Nanobody substitutions against a DUF4258 protein

The target is a DUF4258 domain-containing protein from Paenibacillaceae.

Target sequence: MNQDDAILKVIKKLSDLGSYILTNHATDQRIVRGMSIQDVEDVLCNPTKIIRTDVINSISTYKIEGGFKKQRLAVEISGQNVVIVITAMD

Starting nanobody, numbered sequentially rather than by an antibody scheme: QVQLQESGGGLVQPGGSLRLSCAASGSIVRYKVVGWYRQAPGKQREPVAISILEDFTEYAEPVKGRFTISRDNAQNKVYLQMNSLKPEDTAVYYCWLLNAQIAPGSWGQGTQVTVSS

Folding the sequences together gives this model.
């Protein structure tokens, strides 16, 4: 298991427990892109790869792909074991 | 990132046991993933035991039933109990901790385990 696989497993485990939230921006962006909340949850509970990792203010933001529709979200993992959905993306 | 130092390695006969320790320079409670990797001469570093969110543990097939990973958040330590050791377990063992809020994870410096008659 490489580092990306470990990160995806953390996202899945937390998301399966319901430990995730969407920022206001992520809520707006999922609507703009026609993503239901169920689509967002499908990505979070079934993440398959990390497209890119960005570091902003010493925090990693993971662009992940997942779910049946192979949709993409940018997420952070908080120190308090919550997945924070920052935005939805193409 | 915490600094990590492994200990507890050494020379042991086949069938013997060792307990590896990984001491962290600070609090480990926020590290969502703790693991042990190993690297034998001429081989790539490979996972041995991984604990995710303290509830989910994966072991490499060759060590299942023989090795146990654990952590002590109060003492800021991670352990690998290694039983029924075999010559093919000979390697440098590294601990690895991943915060996941911040990537990349942190590696220890390694401890040598040699299993030989």

Every structure and every effect on binding described here is a computer prediction, not a measurement.

Q: What happens when the binder takes Arg30 to Asp and Phe56 to Val together? Arg30, in CDR1, has no lasting contact with the target, while Phe56, in CDR2, rests against Lys13 on a target helix.

A: This candidate is expected to be a stronger binder than the starting design and becomes the running best. Neither new residue holds a steady contact, but binder Asp55 gains a salt bridge to target Lys13, while binder Lys32 lets go of target Val10, Ile77 and Ser78. Removing the ring may give the salt bridge room to form, though neither substitution can be credited alone.

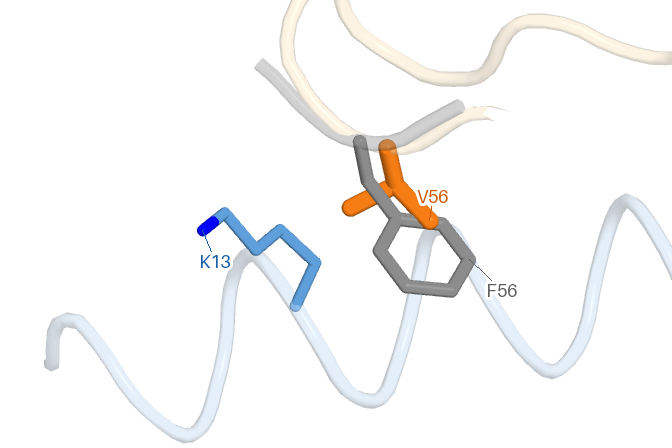
Phe56 to Val beside target Lys13, with the old side chain in gray, the new one in orange and the target in blue. The close-ups each come from a single predicted structure, whose polar contacts are dashed; the text counts only contacts that most of the models share.

Q: How do Val33 to Ile and Asp55 to Glu fare as a pair? Val33, in CDR1, only grazes target Ala6 and Val10, and Asp55, in CDR2, lies against target Lys13 and pairs with its charge.

A: The result is expected to be a weaker binder than the running best, so both are dropped. Ile33 presses on Ala6 and Val10, and Glu55 keeps the salt bridge. Binder Leu53 gains target Val10, but binder Trp96 loses Ala6. Either larger side chain could be unsettling the fit along the helix.

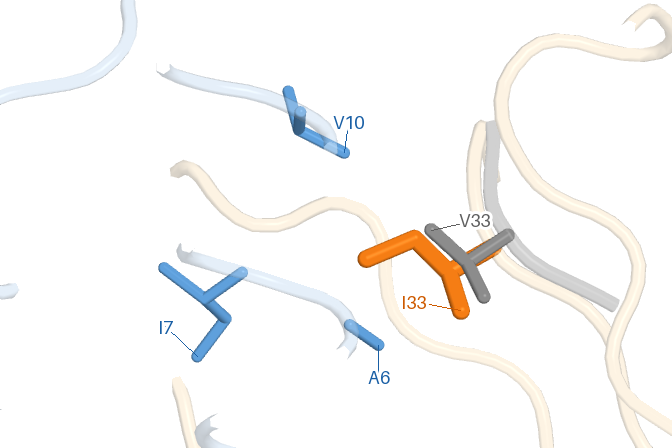
Val33 to Ile, with target Ala6, Ile7 and Val10.

Q: Gly105, in CDR3, hydrogen-bonds through its backbone to target Gln3. What does Gly105 to Ser do?

A: A much weaker binder is expected, and glycine stays. Serine keeps the backbone bond and adds its own to Gln3, but binder Trp96 loses target Ala6 and binder Ala100 loses target Ile77. The loop may depend on the small size or backbone freedom of glycine.

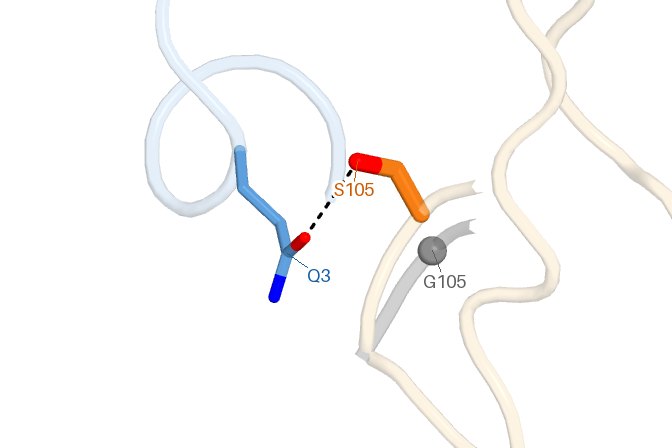
Gly105 to Ser, with target Gln3.

Q: What about Gln101 to Arg? This CDR3 glutamine touches target Ile59 and Ser78, and its backbone hydrogen-bonds to that of target Ser60.

A: Predicted binding is about the same, and the running best stands. Arginine preserves those contacts and reaches target Ile77, which binder Ala100 gives up. A backbone bond needs no particular side chain, and both residues are long enough to lie along the target's strands, which may explain the tolerance.

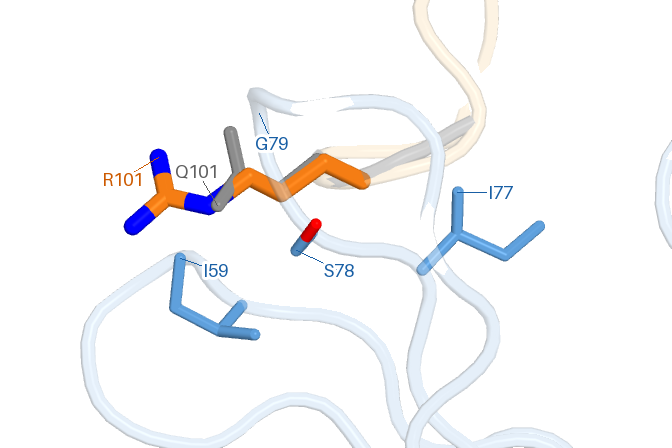
Gln101 to Arg among target Ile59, Ile77, Ser78 and Gly79.

Q: Suppose Val33 to Ile comes with Glu58 to Trp? Binder Val33 skims target Ala6 and Val10, while Glu58, in CDR2, lies against target Lys9 and forms a salt bridge with it.

A: Together they are expected to make a weaker binder, and neither is kept. Ile33 meets target Ala6, Ile7 and Val10, and Trp58 touches target Met1 instead of Lys9. Losing the salt bridge is a plausible cost, but Ile33 has now appeared in two unfavorable pairs and may share the blame.

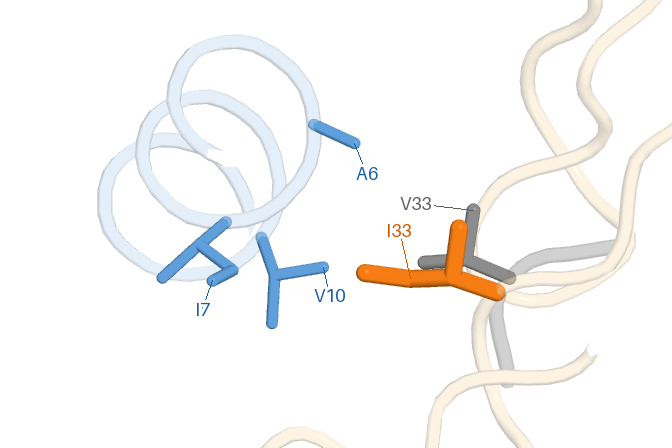
Val33 to Ile, facing target Ala6, Ile7 and Val10.

Q: Does Ile102 to Thr matter? This CDR3 residue makes only glancing contact with target Ser58, Ile59 and Ser60.

A: The candidate is expected to bind about as well as the running best and is not adopted. Threonine brushes the same residues plus target Tyr62, and binder Lys32 recovers target Val10, Ile77 and Ser78 without evident benefit. Position 102 is probably too loosely engaged for its polarity to count.

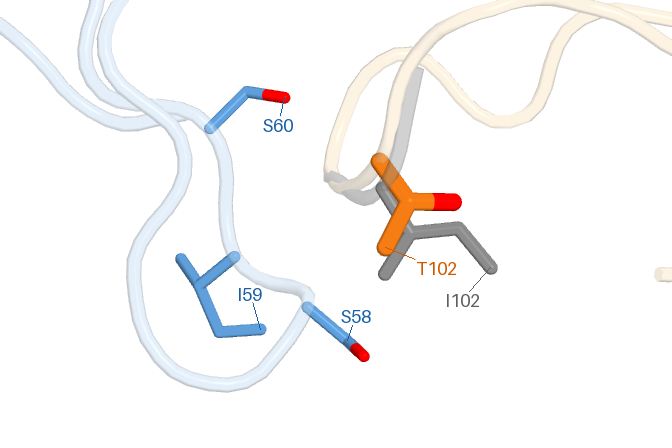
Ile102 to Thr near target Ser58, Ile59 and Ser60.

Q: Ile52, in CDR2, sits against target Met1, Lys9 and Val10. What follows from Ile52 to Arg?

A: This one is expected to be a far weaker binder and is discarded. It cannot be placed reliably on the target, so its contacts are unknown. A long, positively charged side chain probably suits neither the nonpolar surface here nor the like charge of Lys9.

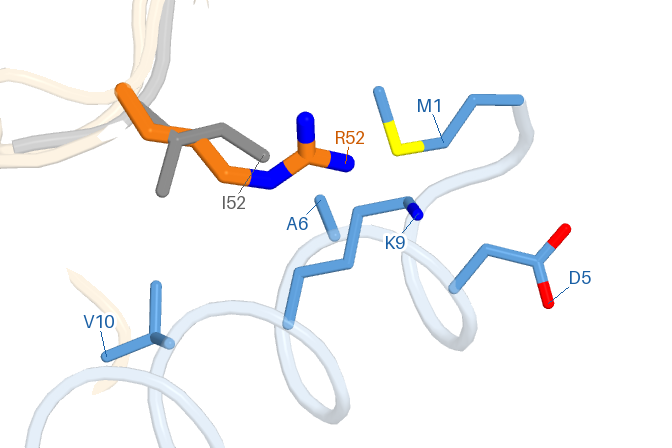
Ile52 to Arg, laid onto the earlier design's pose, with target Met1, Asp5, Ala6, Lys9 and Val10.

Q: What is the effect of Trp96 to Asn, where the CDR3 ring leans on target Gln3 and Ala6?

A: Binding is predicted to weaken, so tryptophan remains. Asparagine makes no stable contact, and binder Tyr37, in the framework, loses its hydrogen bond to the backbone of target Met1. Binder Lys32 regains target Val10, Ile77 and Ser78, but that apparently cannot make up for the gap left by the ring.

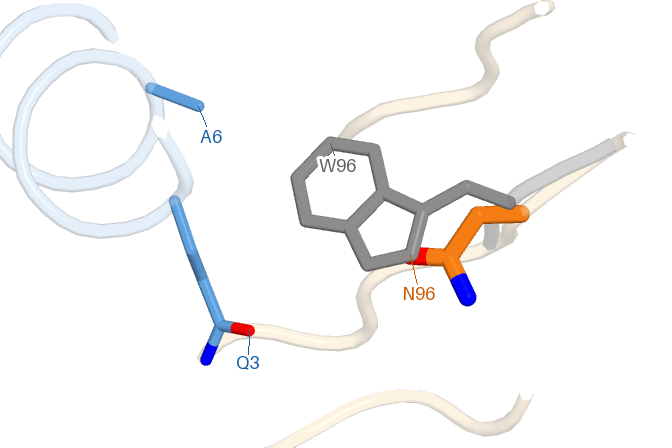
Trp96 to Asn, with target Gln3 and Ala6.

Q: Leu98, also in CDR3, touches target Gln3. How does Leu98 to Phe turn out?

A: It is expected to give a much weaker binder and is left behind. Phenylalanine reaches target Ile7 as well as Gln3, but the backbone bond from binder Gly105 to Gln3 disappears. The rigid ring may crowd this corner, costing more than its extra contact returns.

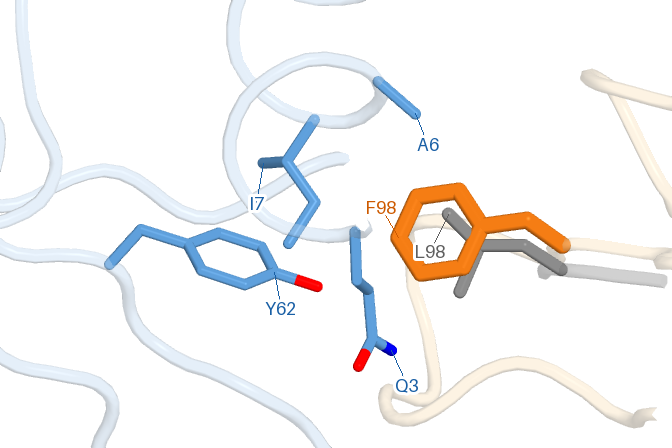
Leu98 to Phe among target Gln3, Ala6, Ile7 and Tyr62.

Q: And Lys32 to Trp? In the running best, this CDR1 lysine lies against target Asn81.

A: A weaker binder is expected, and lysine is retained. Tryptophan touches target Leu14 and Asn81 and hydrogen-bonds to the latter, while binder Val33 settles onto target Ala6. However, binder Leu53, Glu58 and Ala100 lose their packing against target Leu14, Lys9 and Ile77, respectively. The bulky ring seems to win its place at the expense of other residues.

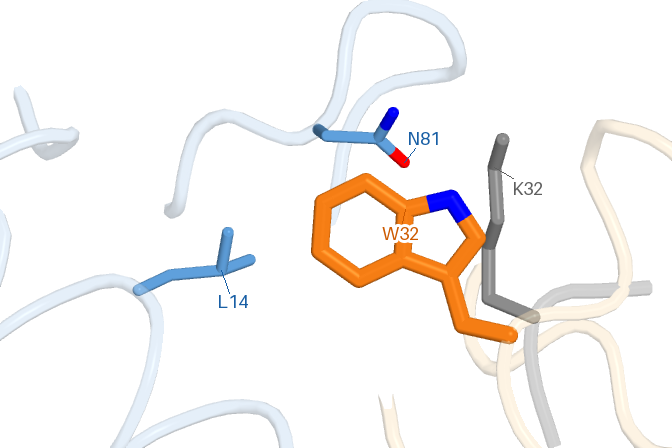
Lys32 to Trp beside target Leu14 and Asn81.

Q: Ala100, in CDR3, touches target Ile77 and hydrogen-bonds through its backbone to target Tyr62. What comes of Ala100 to Leu?

A: The candidate is expected to be a stronger binder and takes over as the running best. Leucine keeps both interactions and extends to target Ile7 and Val10, although binder Trp96 loses target Ala6 and binder Gln101 loses target Ile59. It likely fills a hydrophobic space between helix and strand that alanine is too short to occupy.

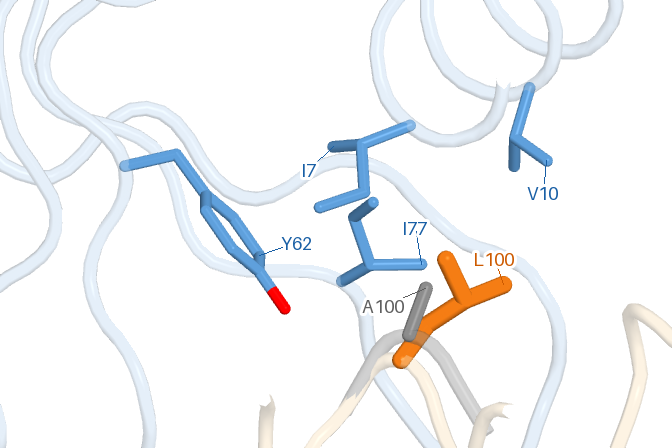
Ala100 to Leu among target Ile7, Val10, Tyr62 and Ile77.

Q: What if Asp55 to Gln is combined with Ala103 to Phe? Binder Asp55 makes the salt bridge to target Lys13, and Ala103, in CDR3, touches target Tyr62 and bonds through its backbone to target Ser60.

A: The pair is expected to produce a far weaker binder, and neither is carried forward. Gln55 hardly reaches Lys13. Phe103 keeps the Ser60 bond but trades Tyr62 for target Gln3, Ile7 and Thr53. Binder Trp96 regains target Ala6, and binder Gln101 adds a backbone bond to Ser60. The lost charge pair, the added bulk or both could be responsible.

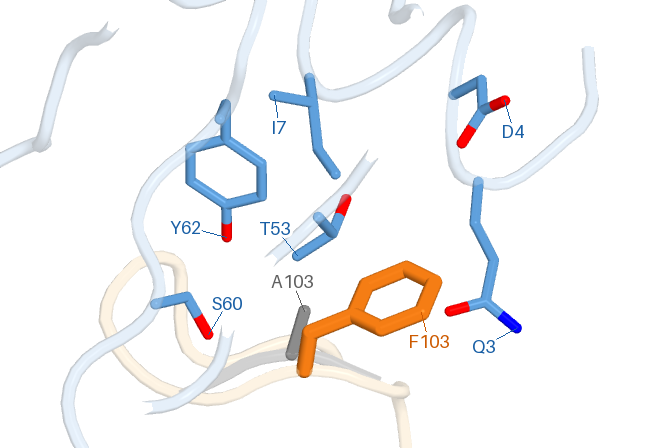
Ala103 to Phe, with target Gln3, Asp4, Ile7, Thr53, Ser60 and Tyr62.

Q: Tyr31, in CDR1, has no persistent contact with the target. What does Tyr31 to Phe change?

A: Removing this hydroxyl is expected to make a much weaker binder, so tyrosine stays. Phenylalanine has no persistent contact either, yet binder Leu98 and Gly105 lose target Gln3, and binder Ala103 loses target Tyr62. Direct contacts do not explain this; the hydroxyl may help hold CDR3 in shape from within the nanobody.

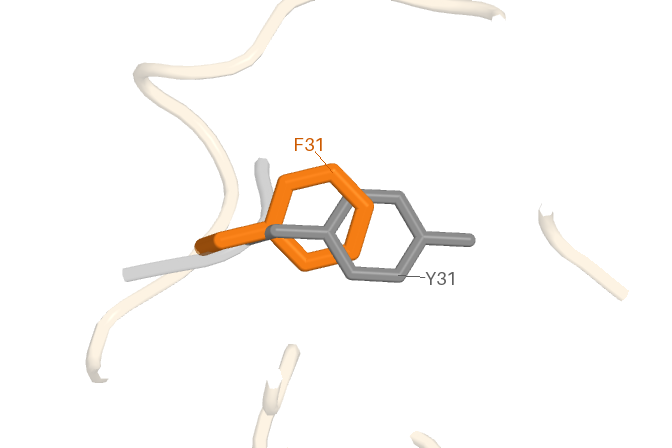
Tyr31 to Phe, with no target residue close enough to be drawn.

Q: With Leu100 now in the binder, how does Ile102 to Thr fare? The isoleucine lightly brushes target Ser58 and Ser60.

A: No real change in binding is expected, and the running best keeps isoleucine. Threonine grazes the same residues, again suggesting that this side chain contributes little.

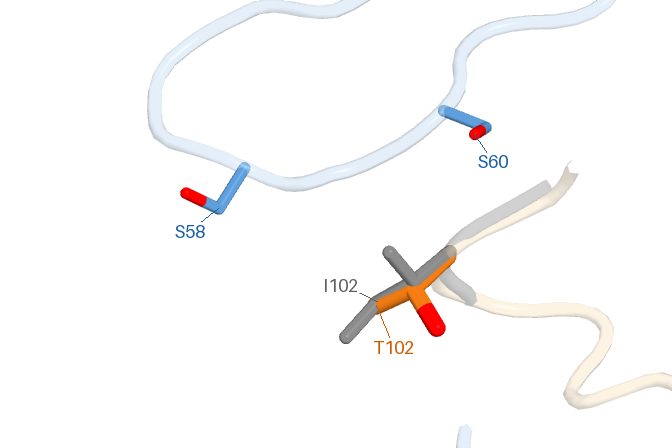
Ile102 to Thr near target Ser58 and Ser60.

Q: What about Ile52 to Leu? In the running best, this CDR2 isoleucine contacts target Met1 and Lys9.

A: A stronger binder is expected, and this candidate becomes the running best. Leucine holds on to Lys9 and exchanges Met1 for target Val10. Unlike arginine, it keeps the position nonpolar, and branching farther from the backbone than isoleucine may fit the helix more closely.

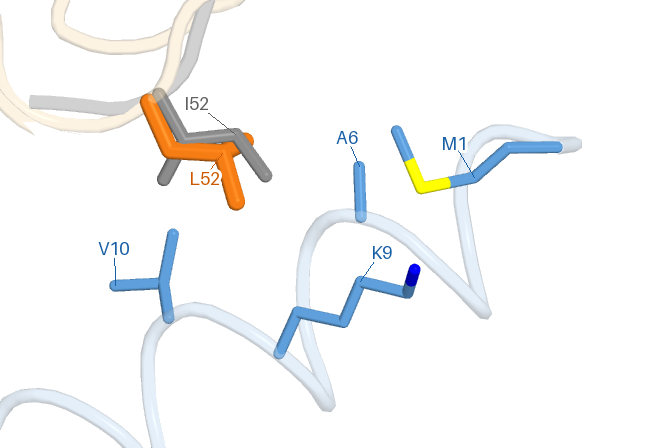
Ile52 to Leu, with target Met1, Ala6, Lys9 and Val10.

Q: How does Gly105 to Ser behave alongside Leu52 and Leu100? The binder's glycine still bonds through its backbone to target Gln3.

A: The candidate is expected to be a far weaker binder and is rejected. Serine hydrogen-bonds to Gln3, but this time the backbone bond is gone. Since serine fares badly with or without that bond, the likelier cause is a need for glycine's compactness or flexibility.

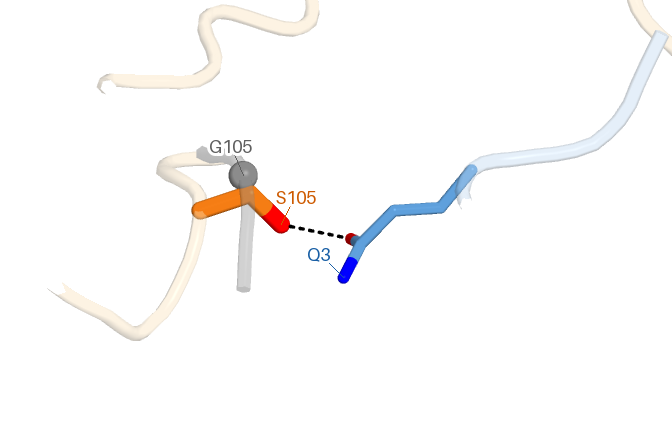
Gly105 to Ser beside target Gln3.

The best design overall carries Arg30 to Asp, Ile52 to Leu, Phe56 to Val and Ala100 to Leu. It is expected to be a much stronger binder than the starting nanobody, and its interface is modelled with confidence.

Final sequence: QVQLQESGGGLVQPGGSLRLSCAASGSIVDYKVVGWYRQAPGKQREPVAISLLEDVTEYAEPVKGRFTISRDNAQNKVYLQMNSLKPEDTAVYYCWLLNLQIAPGSWGQGTQVTVSS

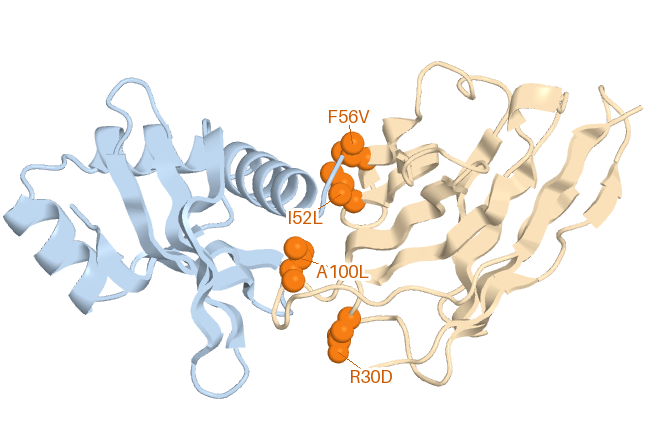
The whole final complex, with the target in pale blue, the binder in pale orange and the side chains that differ from the start as orange spheres.

Against this target, the predictions favor medium-sized nonpolar side chains around the helix residue Val10. Binder Leu52, Leu53 and Leu100 all meet it, with Leu53 extending to target Lys13 and Leu14, and Leu100 to target Ile7 and Ile77. Beside them, acidic residues at binder positions 55 and 58 pair with target Lys13 and Lys9, and binder Val56 rests against Lys13. Those charges look worth keeping, though the evidence comes only from paired substitutions.

CDR3 supplies backbone hydrogen bonds, from Leu100 to target Tyr62, from Gln101 and Ala103 to target Ser60, and from Gly105 to target Gln3. Binder Trp96 and Leu98 also cover Gln3, while binder Tyr37 and Ile50 hold target Met1. There is some freedom at binder positions 101 and 102, which tolerate arginine and threonine, respectively.

In the binder, the predictions favor keeping Tyr31, Trp96 and Gly105, and avoiding arginine at 52 and aromatic rings at 32 and 98. Added bulk appears to help where there is hydrophobic space to fill, as at position 100, but new contacts alone do not promise stronger predicted binding.